Student: The target is a RidA family protein: MTEREAIFPANRHALYEEHGYSAAIRSGDLLFVSGQVGSRADGTPEPDFEQQVRLAFENLKATLAAAGCTFDDIVDVTTFHTDPENQFGTIMTVKQEIFSKSPYPNWTAIGVNWLAGFDFEIKVIARIP
The starting antibody Fv is: VH: QVQLQESGPGLVKPSETLSLTCTVSGFSGPYYALHWVRQAPGKGLEWLGVIFFLGRTYYNTPFTSRLTISVDTSKNQFSLKLSSVTAADTAVYYCARLHDSYFLHWGQGTLVTVSS VL: EIVLTQSPDFQSVTPKEKVTITCRASQSVSNKLHWYQQKPDQSPKLLIKHASILLSGIPSRFSGSGSGTDFTLTINSLEAEDAATYYCQQSQSKLFTFGQGTKLEIK

A model of the two together, with the target as the first chain:
């Protein structure tokens, strides 16, 4: 029987418990990470779109690190965008900086009309080393 | 450094097609959108339309029947064609590159006069 | 279409005064409102992005505020070089629009 293990970044676990979900779940050799957004320490969106995307990746990095993972362990990526055509150039610039080495993770980008005041969200699955 | 340069005829006769080219340099990567904006003498800025990196276009409503924006990605050249022009189409025409959701890079603009 | 209405259309101003320019949107644009300065015979120059974020290299006497439908560009202690036309632009819709412009001249 494979048991699930909840993973929380050191600086964010109380928020996840308050809202009733885990930052990530380890199941076997896979880590399932909840969608990450560009929230500042007070929970509000970073108002500069590029900095919001970069902050979402920093928040993702913290959650991965809590499970002993890095960006290089990511295998599956889904991103959510409120205005993909206007935003895509910026998103691709940041993506290429972070995923700079082959093999690249798979990637699905989805346009949505609402992300609770955010403009970008990233959800990943990682392989635990 | 990103640079945009408009080019094309400065004089176009009424009822003919206005045709302009914008050449983009100093930017690597295929993921940018190119917009056209015009300004009639003494008037404000008027957004005409956009072409995105995959070729999709959106045109300002008054221009949907007359405007074509296209790209030749092998040359980093963008084109604007506006058919059936009148004196009301006399303006300075700018190309501008979108960064995020705002125009950080503008061409110098080119005046096109519609006159017989 | 999202209509942006600026006020005033024109203002004659004295150096060192505080100048306020408003932009009202016909529907909410969240923080997706940007301000440009255009001097005669020049291309527009971005001053403020996302309602309130001042671009690097722009003097700190410029500031922006607002969200939703009501936005303000403020010049604290106007300088002669600030004589120009100012435009707001929204990016909430894929069909961008500009305000009609506010021209500032020195008395």
């Amino acid at each position: 029987m494979t048991e699930r293990e909840a993973i929380f970044p050191a600086n964010r676990h109380a928020l996840y418990e308050e809202h009733g979900y885990s930052a990530a779940i380890r199941s076997g050799d896979l880590l399932f990470v909840s969608g990450q957004v560009g929230s500042r320490a007070d929970g509000t969106p970073e108002p500069d779109f590029e900095q919001q995307v970069r902050l979402a990746f920093e928040n993702l990095k913290a959650t991965l690190a809590a499970a002993g993972c890095t960006f290089d362990d990511i295998v599956d990526v889904t991103t959510f965008h409120t205005d993909p055509e206007n935003q895509f150039g910026t998103i691709m610039t940041v993506k290429q900086e972070i995923f700079s080495k082959s093999p690249y993770p798979n990637w699905t980008a989805i346009g949505v009309n609402w992300l609770a005041g955010f403009d970008f969200e990233i959800k990943v699955i990682a392989r635990i080393p | 450094q990103v640079q945009l340069q408009e080019s094309g005829p400065g004089l176009v006769k009424p009822s003919e097609t206005l045709s302009l080219t914008c050449t983009v340099s100093g930017f690597s990567g295929p993921y940018y959108a190119l917009h056209w904006v015009r300004q009639a003498p003494g008037k404000g800025l008027e957004w005409l339309g956009v072409i995105f990196f995959l070729g999709r276009t959106y045109y300002n409503t008054p221009f949907t029947s007359r405007l074509t924006i296209s790209v030749d990605t092998s040359k980093n050249q963008f084109s604007l064609k506006l058919s059936s022009v009148t004196a009301a189409d006399t303006a300075v025409y700018y190309c501008a590159r979108l960064h995020d959701s705002y125009f950080l890079h503008w061409g110098q603009g080119t005046l096109v006069t519609v006159s017989s | 279409e999202i209509v942006l209405t600026q006020s005033p259309d024109f203002q004659s101003v004295t150096p060192k005064e505080k100048v306020t320019i408003t932009c009202r949107a016909s529907q909410s644009v969240s923080n997706k409102l940007h301000w440009y300065q255009q001097k005669p015979d020049q291309s527009p120059k971005l001053l403020i992005k996302h309602a309130s974020i001042l671009l690097s290299g722009i003097p700190s006497r410029f500031s922006g505020s607002g969200s939703g439908t009501d936005f303000t560009l403020t010049i604290n202690s106007l300088e002669a070089e600030d004589a120009a036309t100012y435009y707001c632009q929204q990016s909430q819709s894929k069909l961008f629009t500009f305000g009609q412009g506010t021209k500032l001249e020195i008395k």
How does it sit?

Tutor: Every structure and outcome here is computed, with no measured affinity behind it. HC and LC mark the antibody's heavy and light chains, each numbered sequentially.

The site is acidic. Target Glu85 forms salt bridges with HC Arg56 and LC Lys94, target Asp48 with LC Lys49, and target Asp119 with LC Lys32. HC Tyr31 and HC Phe53 cover a hydrophobic patch around target Phe88.

Student: What happens with HC p.Phe52Glu?

Tutor: The original ring, in CDR-H2, rests against target Glu85. Predicted affinity decreases sharply from the start. No reliable pose emerges, but the edit plausibly costs packing and puts like charges together.

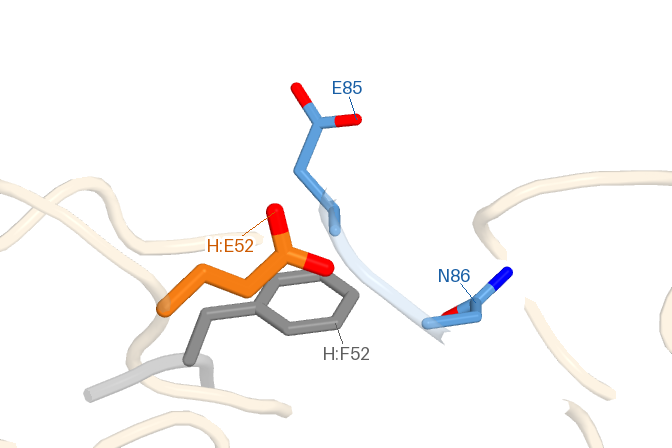
HC p.Phe52Glu beside target Glu85 and Asn86, with the old side chain gray, the new one orange and target residues blue. The close-ups each come from a single predicted structure, whose polar contacts are dashed; the text follows the consensus of the predictions, so the two can differ.

Student: And HC p.Phe52Arg + HC p.Leu98Thr + LC p.Ile53Thr?

Tutor: HC Phe52 lies against target Glu85, HC Leu98 against target Asn86, and LC Ile53 against target Pro47 and Asp48. This mutant ranks far lower, and its placement is uncertain. A complementary charge apparently cannot make up for the combined loss of hydrophobic packing.

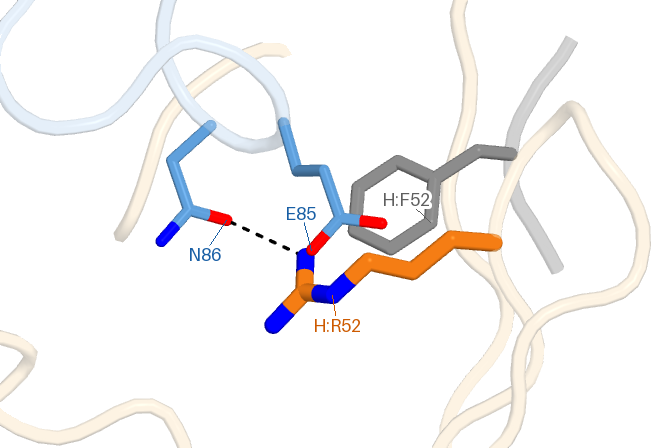
HC p.Phe52Arg with target Glu85 and Asn86.

Student: What about HC p.Phe53Val + HC p.His99Asp + LC p.Lys49His?

Tutor: HC Phe53 meets target Phe88, HC His99 grazes target Glu50 and Thr90, and LC Lys49 pairs with target Asp48. There is a large decrease in predicted affinity. The pose is unresolved, though losing a ring and shifting toward negative charge could both hurt here.

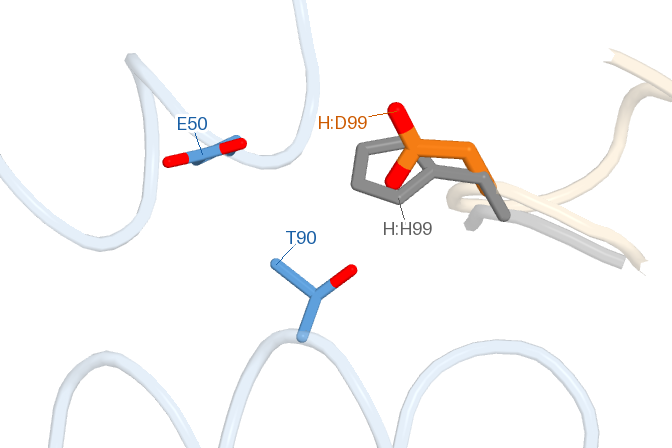
HC p.His99Asp, overlaid on the earlier pose, with target Glu50 and Thr90.

Student: How does HC p.Phe52Glu + HC p.Arg56Tyr + HC p.Leu98Phe fare?

Tutor: HC Phe52 and HC Arg56 hold target Glu85, while HC Leu98 touches target Asn86. The combination ranks far below the start, with no dependable contacts to read. The glutamate already did that alone, so the other edits cannot be judged.

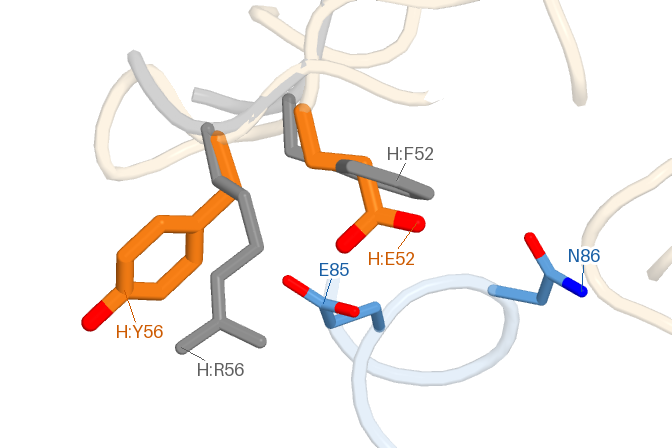
HC p.Phe52Glu + HC p.Arg56Tyr with target Glu85 and Asn86.

Student: And HC p.Phe52Asn + LC p.Phe96Trp?

Tutor: These rings contact target Glu85 and Asn86, respectively. Again predicted affinity decreases greatly, without a trustworthy pose. Acidic, basic and neutral polar replacements of HC Phe52 all accompany large losses, suggesting that the ring matters, although only glutamate appears alone.

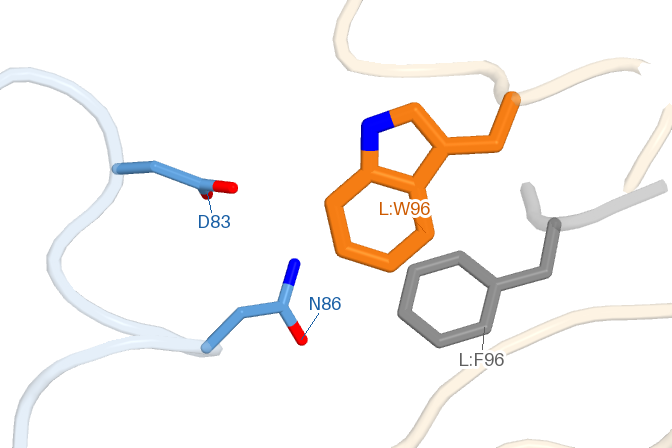
LC p.Phe96Trp with target Asp83 and Asn86.

Student: What of HC p.Tyr31Phe + LC p.Ile53Pro?

Tutor: HC Tyr31 covers target Phe88 and Met92, and LC Ile53 leans on target Pro47 and Asp48. The pair ranks lower, so the starting design remains the current lead. The new arrangement is unclear. Proline might distort CDR-L2, or the tyrosine hydroxyl might matter.

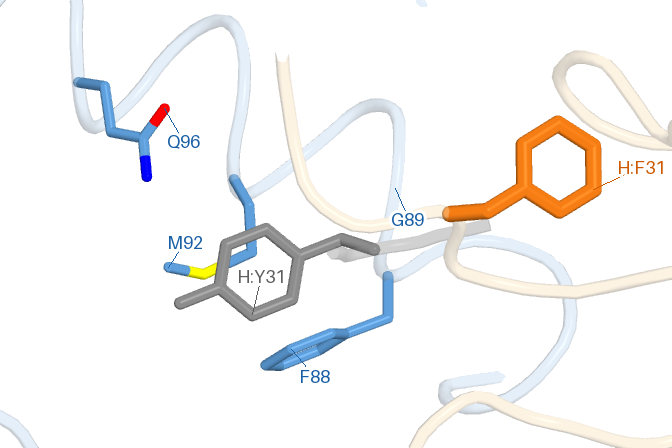
HC p.Tyr31Phe, overlaid on the earlier pose, with target Phe88, Gly89, Met92 and Gln96.

Student: What about HC p.His99Lys + LC p.Ser30Arg?

Tutor: HC His99, in CDR-H3, only brushes target Glu50 and Thr90, and LC Ser30, in CDR-L1, has no stable partner. Predicted affinity increases, and both edits enter the current lead.

HC Lys99 forms a salt bridge with target Glu50 and a hydrogen bond to target Thr90, while LC Arg30 pairs with target Asp119. HC Asp100 gains a hydrogen bond to target Thr90 and no longer sits near the like charge of target Asp48, though HC Tyr58 lets go of target Glu85. Long, positive side chains probably suit these acids, but neither edit can be credited separately.

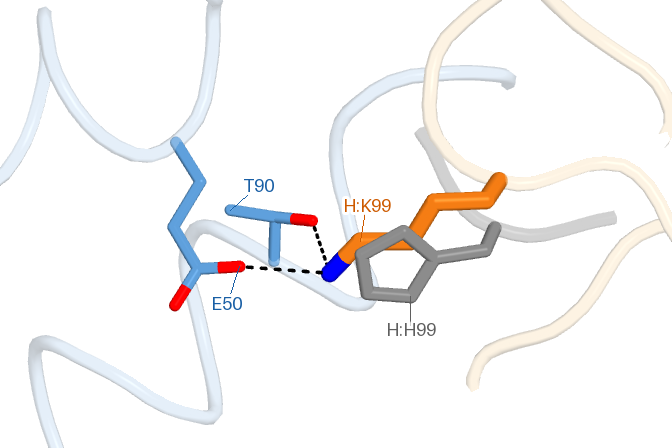
HC p.His99Lys with target Glu50 and Thr90.

Student: And HC p.Asp100Ala?

Tutor: Besides bonding to target Thr90, the aspartate rests on target Phe49. The mutant ranks lower than the current lead. Alanine keeps the packing but loses the hydrogen bond, while LC His50 settles against target Asp48. That bond seems to make an acid worthwhile even on this acidic surface.

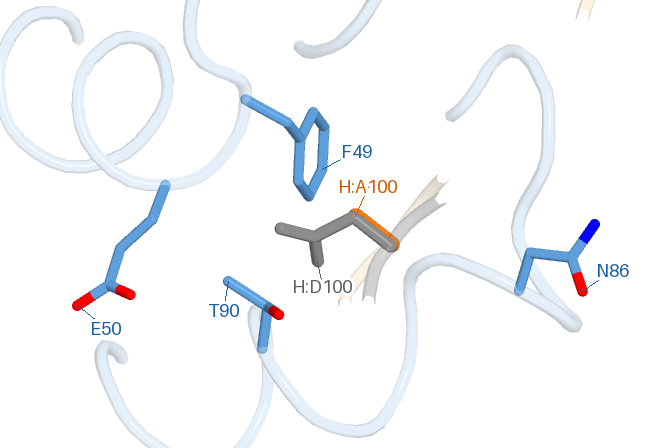
HC p.Asp100Ala with target Phe49, Glu50, Asn86 and Thr90.

Student: What does HC p.Gly29Asn do?

Tutor: This CDR-H1 glycine makes no lasting contact. With asparagine the design ranks higher and becomes the current lead. The amide hydrogen-bonds to target Thr93 and the backbone of target Gly89, probably anchoring the loop to a helix that glycine had no side chain to reach.

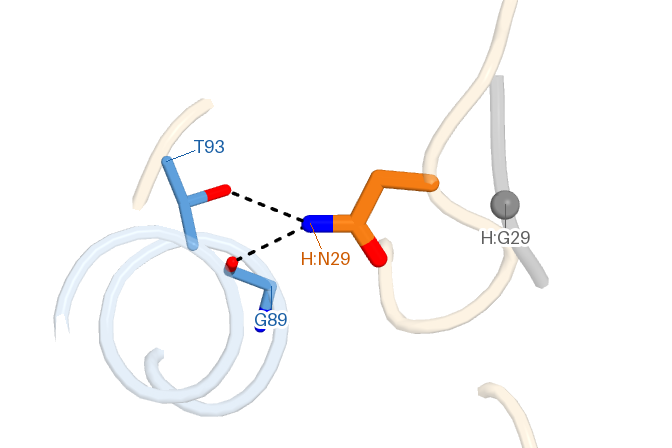
HC p.Gly29Asn with target Gly89 and Thr93.

Student: And HC p.Ala33Asn + LC p.Ser91Gly + LC p.Phe96Trp?

Tutor: HC Ala33 skims target Glu85 and Asn86, LC Ser91 has no regular contact, and LC Phe96 now only grazes target Asn86. Predicted affinity increases, and all three edits are carried forward.

HC Asn33 hydrogen-bonds to target Asn86 and the backbone of target Glu85, while the two edited LC positions gain no contacts. Elsewhere, HC Phe53 adds packing against target Glu85, and LC Arg30 and LC Asn31 bond to the backbones of target Gly117 and Pro47, respectively. Losses include the LC Lys94 salt bridge and a backbone bond between HC Tyr31 and target Gly89. The new hydrogen bonds may explain the gain, but no edit is isolated.

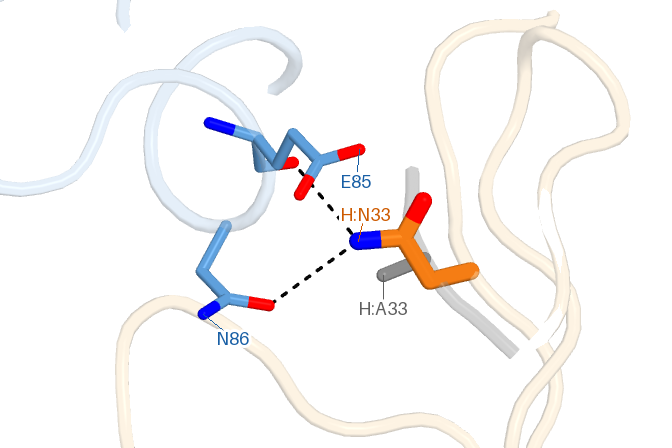
HC p.Ala33Asn with target Glu85 and Asn86.

Student: How about LC p.Ile53Val?

Tutor: The isoleucine spans target Pro47 and Asp48. The ranking is essentially unchanged, and the current lead stays. Valine keeps only target Pro47, suggesting that the nonpolar contact with proline is enough.

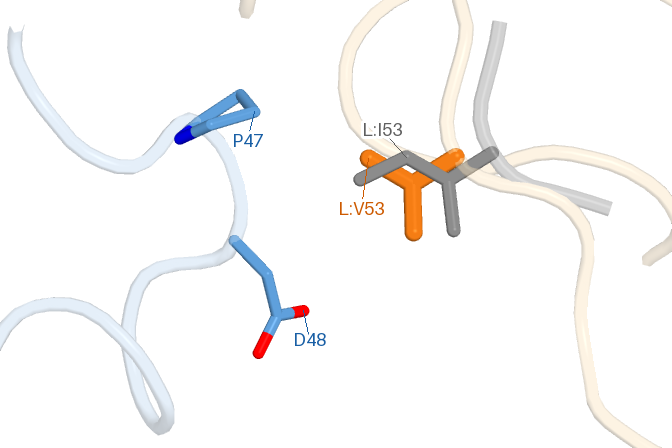
LC p.Ile53Val with target Pro47 and Asp48.

Student: What happens with HC p.Tyr32Arg + HC p.Ser101Thr + LC p.Ser52Thr?

Tutor: None of the original residues touches the target consistently. Predicted affinity decreases steeply. Of the new ones, only HC Thr101 makes even slight contact, with target Asp83. HC Asn33 loses its bond to target Asn86 and HC Phe53 leaves target Glu85, although the LC Lys94 salt bridge returns and some packing appears elsewhere. The harm may be indirect, through loop shape.

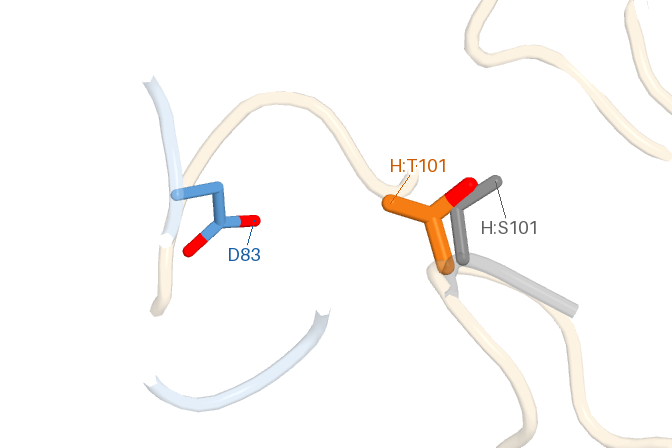
HC p.Ser101Thr with target Asp83.

Student: And just HC p.Tyr32Arg + HC p.Ser101Thr?

Tutor: Again, neither original residue has a steady target partner. This mutant also ranks far lower, so the drop does not require the LC edit. HC Thr101 brushes target Asp83, and the same neighboring contacts disappear. Perhaps the tyrosine supports CDR-H1, or branched threonine crowds CDR-H3. The contacts cannot settle which.

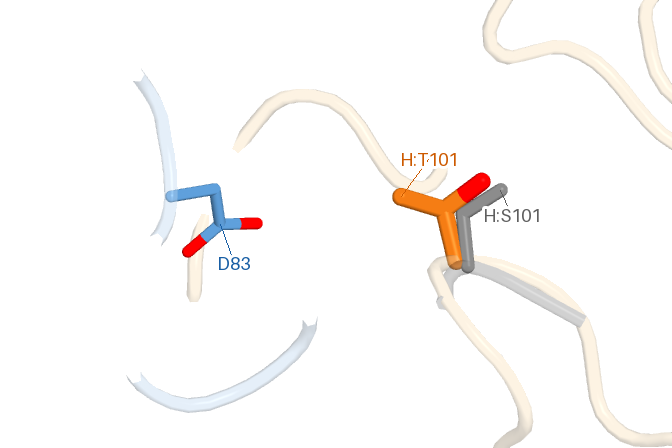
HC p.Ser101Thr beside target Asp83.

Student: What about HC p.Asn33Tyr?

Tutor: The asparagine bonds to target Asn86 and the backbone of target Glu85. Replacing it decreases predicted affinity. Tyrosine loses both bonds and merely grazes target Glu85, and HC Phe53 comes away from target Glu85 and Phe88. HC Tyr58 and LC Lys94 regain target Glu85, evidently without compensating. The spot seems to suit a compact amide better than a bulky ring.

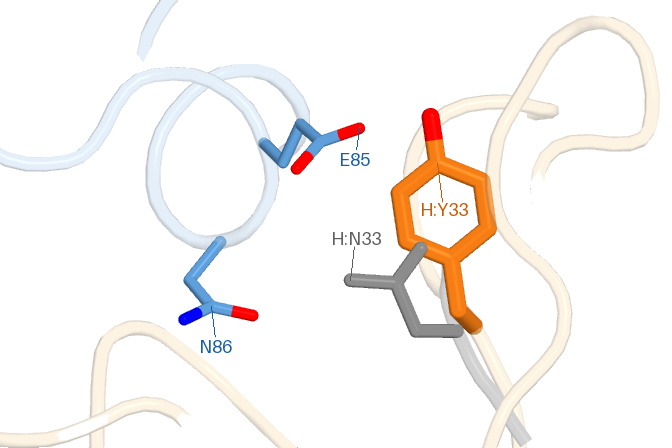
HC p.Asn33Tyr with target Glu85 and Asn86.

Student: And HC p.Arg56His + LC p.Asn31Leu?

Tutor: HC Arg56 makes a salt bridge with target Glu85, and LC Asn31 bonds to the backbone of target Pro47. The pair ranks lower than the current lead. Histidine offers a hydrogen bond in place of the salt bridge, leucine only skims the proline, and LC Arg30 loses its bond to target Gly117. Weaker polar contacts at either site could be responsible.

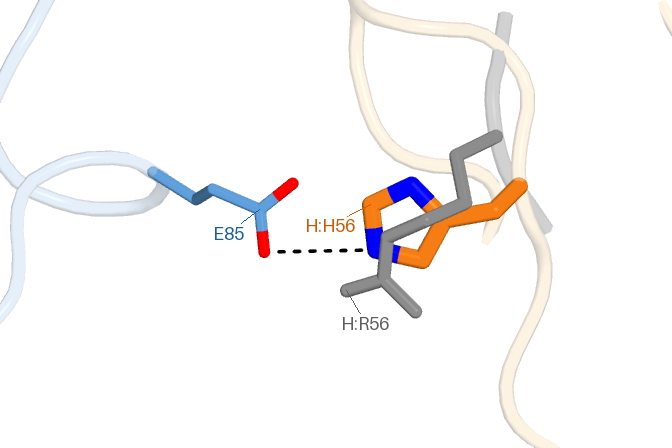
HC p.Arg56His with target Glu85.

Student: Which design is best overall?

Tutor: It carries HC p.Gly29Asn + HC p.Ala33Asn + HC p.His99Lys + LC p.Ser30Arg + LC p.Ser91Gly + LC p.Phe96Trp. It ranks far higher than the start, with a confidently predicted interface.
Its sequence is: VH: QVQLQESGPGLVKPSETLSLTCTVSGFSNPYYNLHWVRQAPGKGLEWLGVIFFLGRTYYNTPFTSRLTISVDTSKNQFSLKLSSVTAADTAVYYCARLKDSYFLHWGQGTLVTVSS VL: EIVLTQSPDFQSVTPKEKVTITCRASQSVRNKLHWYQQKPDQSPKLLIKHASILLSGIPSRFSGSGSGTDFTLTINSLEAEDAATYYCQQGQSKLWTFGQGTKLEIK

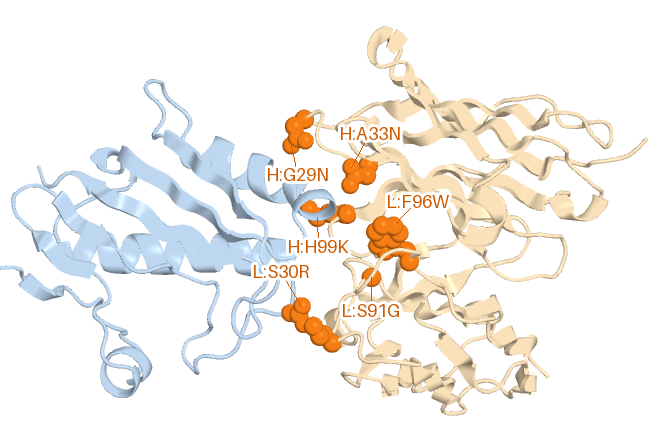
The final complex, with the target pale blue, the binder pale orange and side chains that differ from the start as orange spheres.

Student: So what does this target want from a binder?

Tutor: The predictions favor long, positive side chains facing its acids: HC Arg56 at target Glu85, HC Lys99 at target Glu50, LC Lys49 at target Asp48, and LC Arg30 and LC Lys32 at target Asp119. They favor compact hydrogen-bonding residues at HC Asn29, HC Asn33, HC Asp100 and LC Asn31. Packing comes from aromatic HC Tyr31, HC Phe52 and HC Phe53 around target Glu85, Phe88 and Met92, from HC Leu98 at target Asn86, and from isoleucine or valine at LC position 53.

They disfavor a polar residue at HC position 52, a bulky ring at HC position 33, and alanine at HC position 100. They also warn against HC p.Tyr32Arg + HC p.Ser101Thr, a reminder that positions with little target contact can still matter.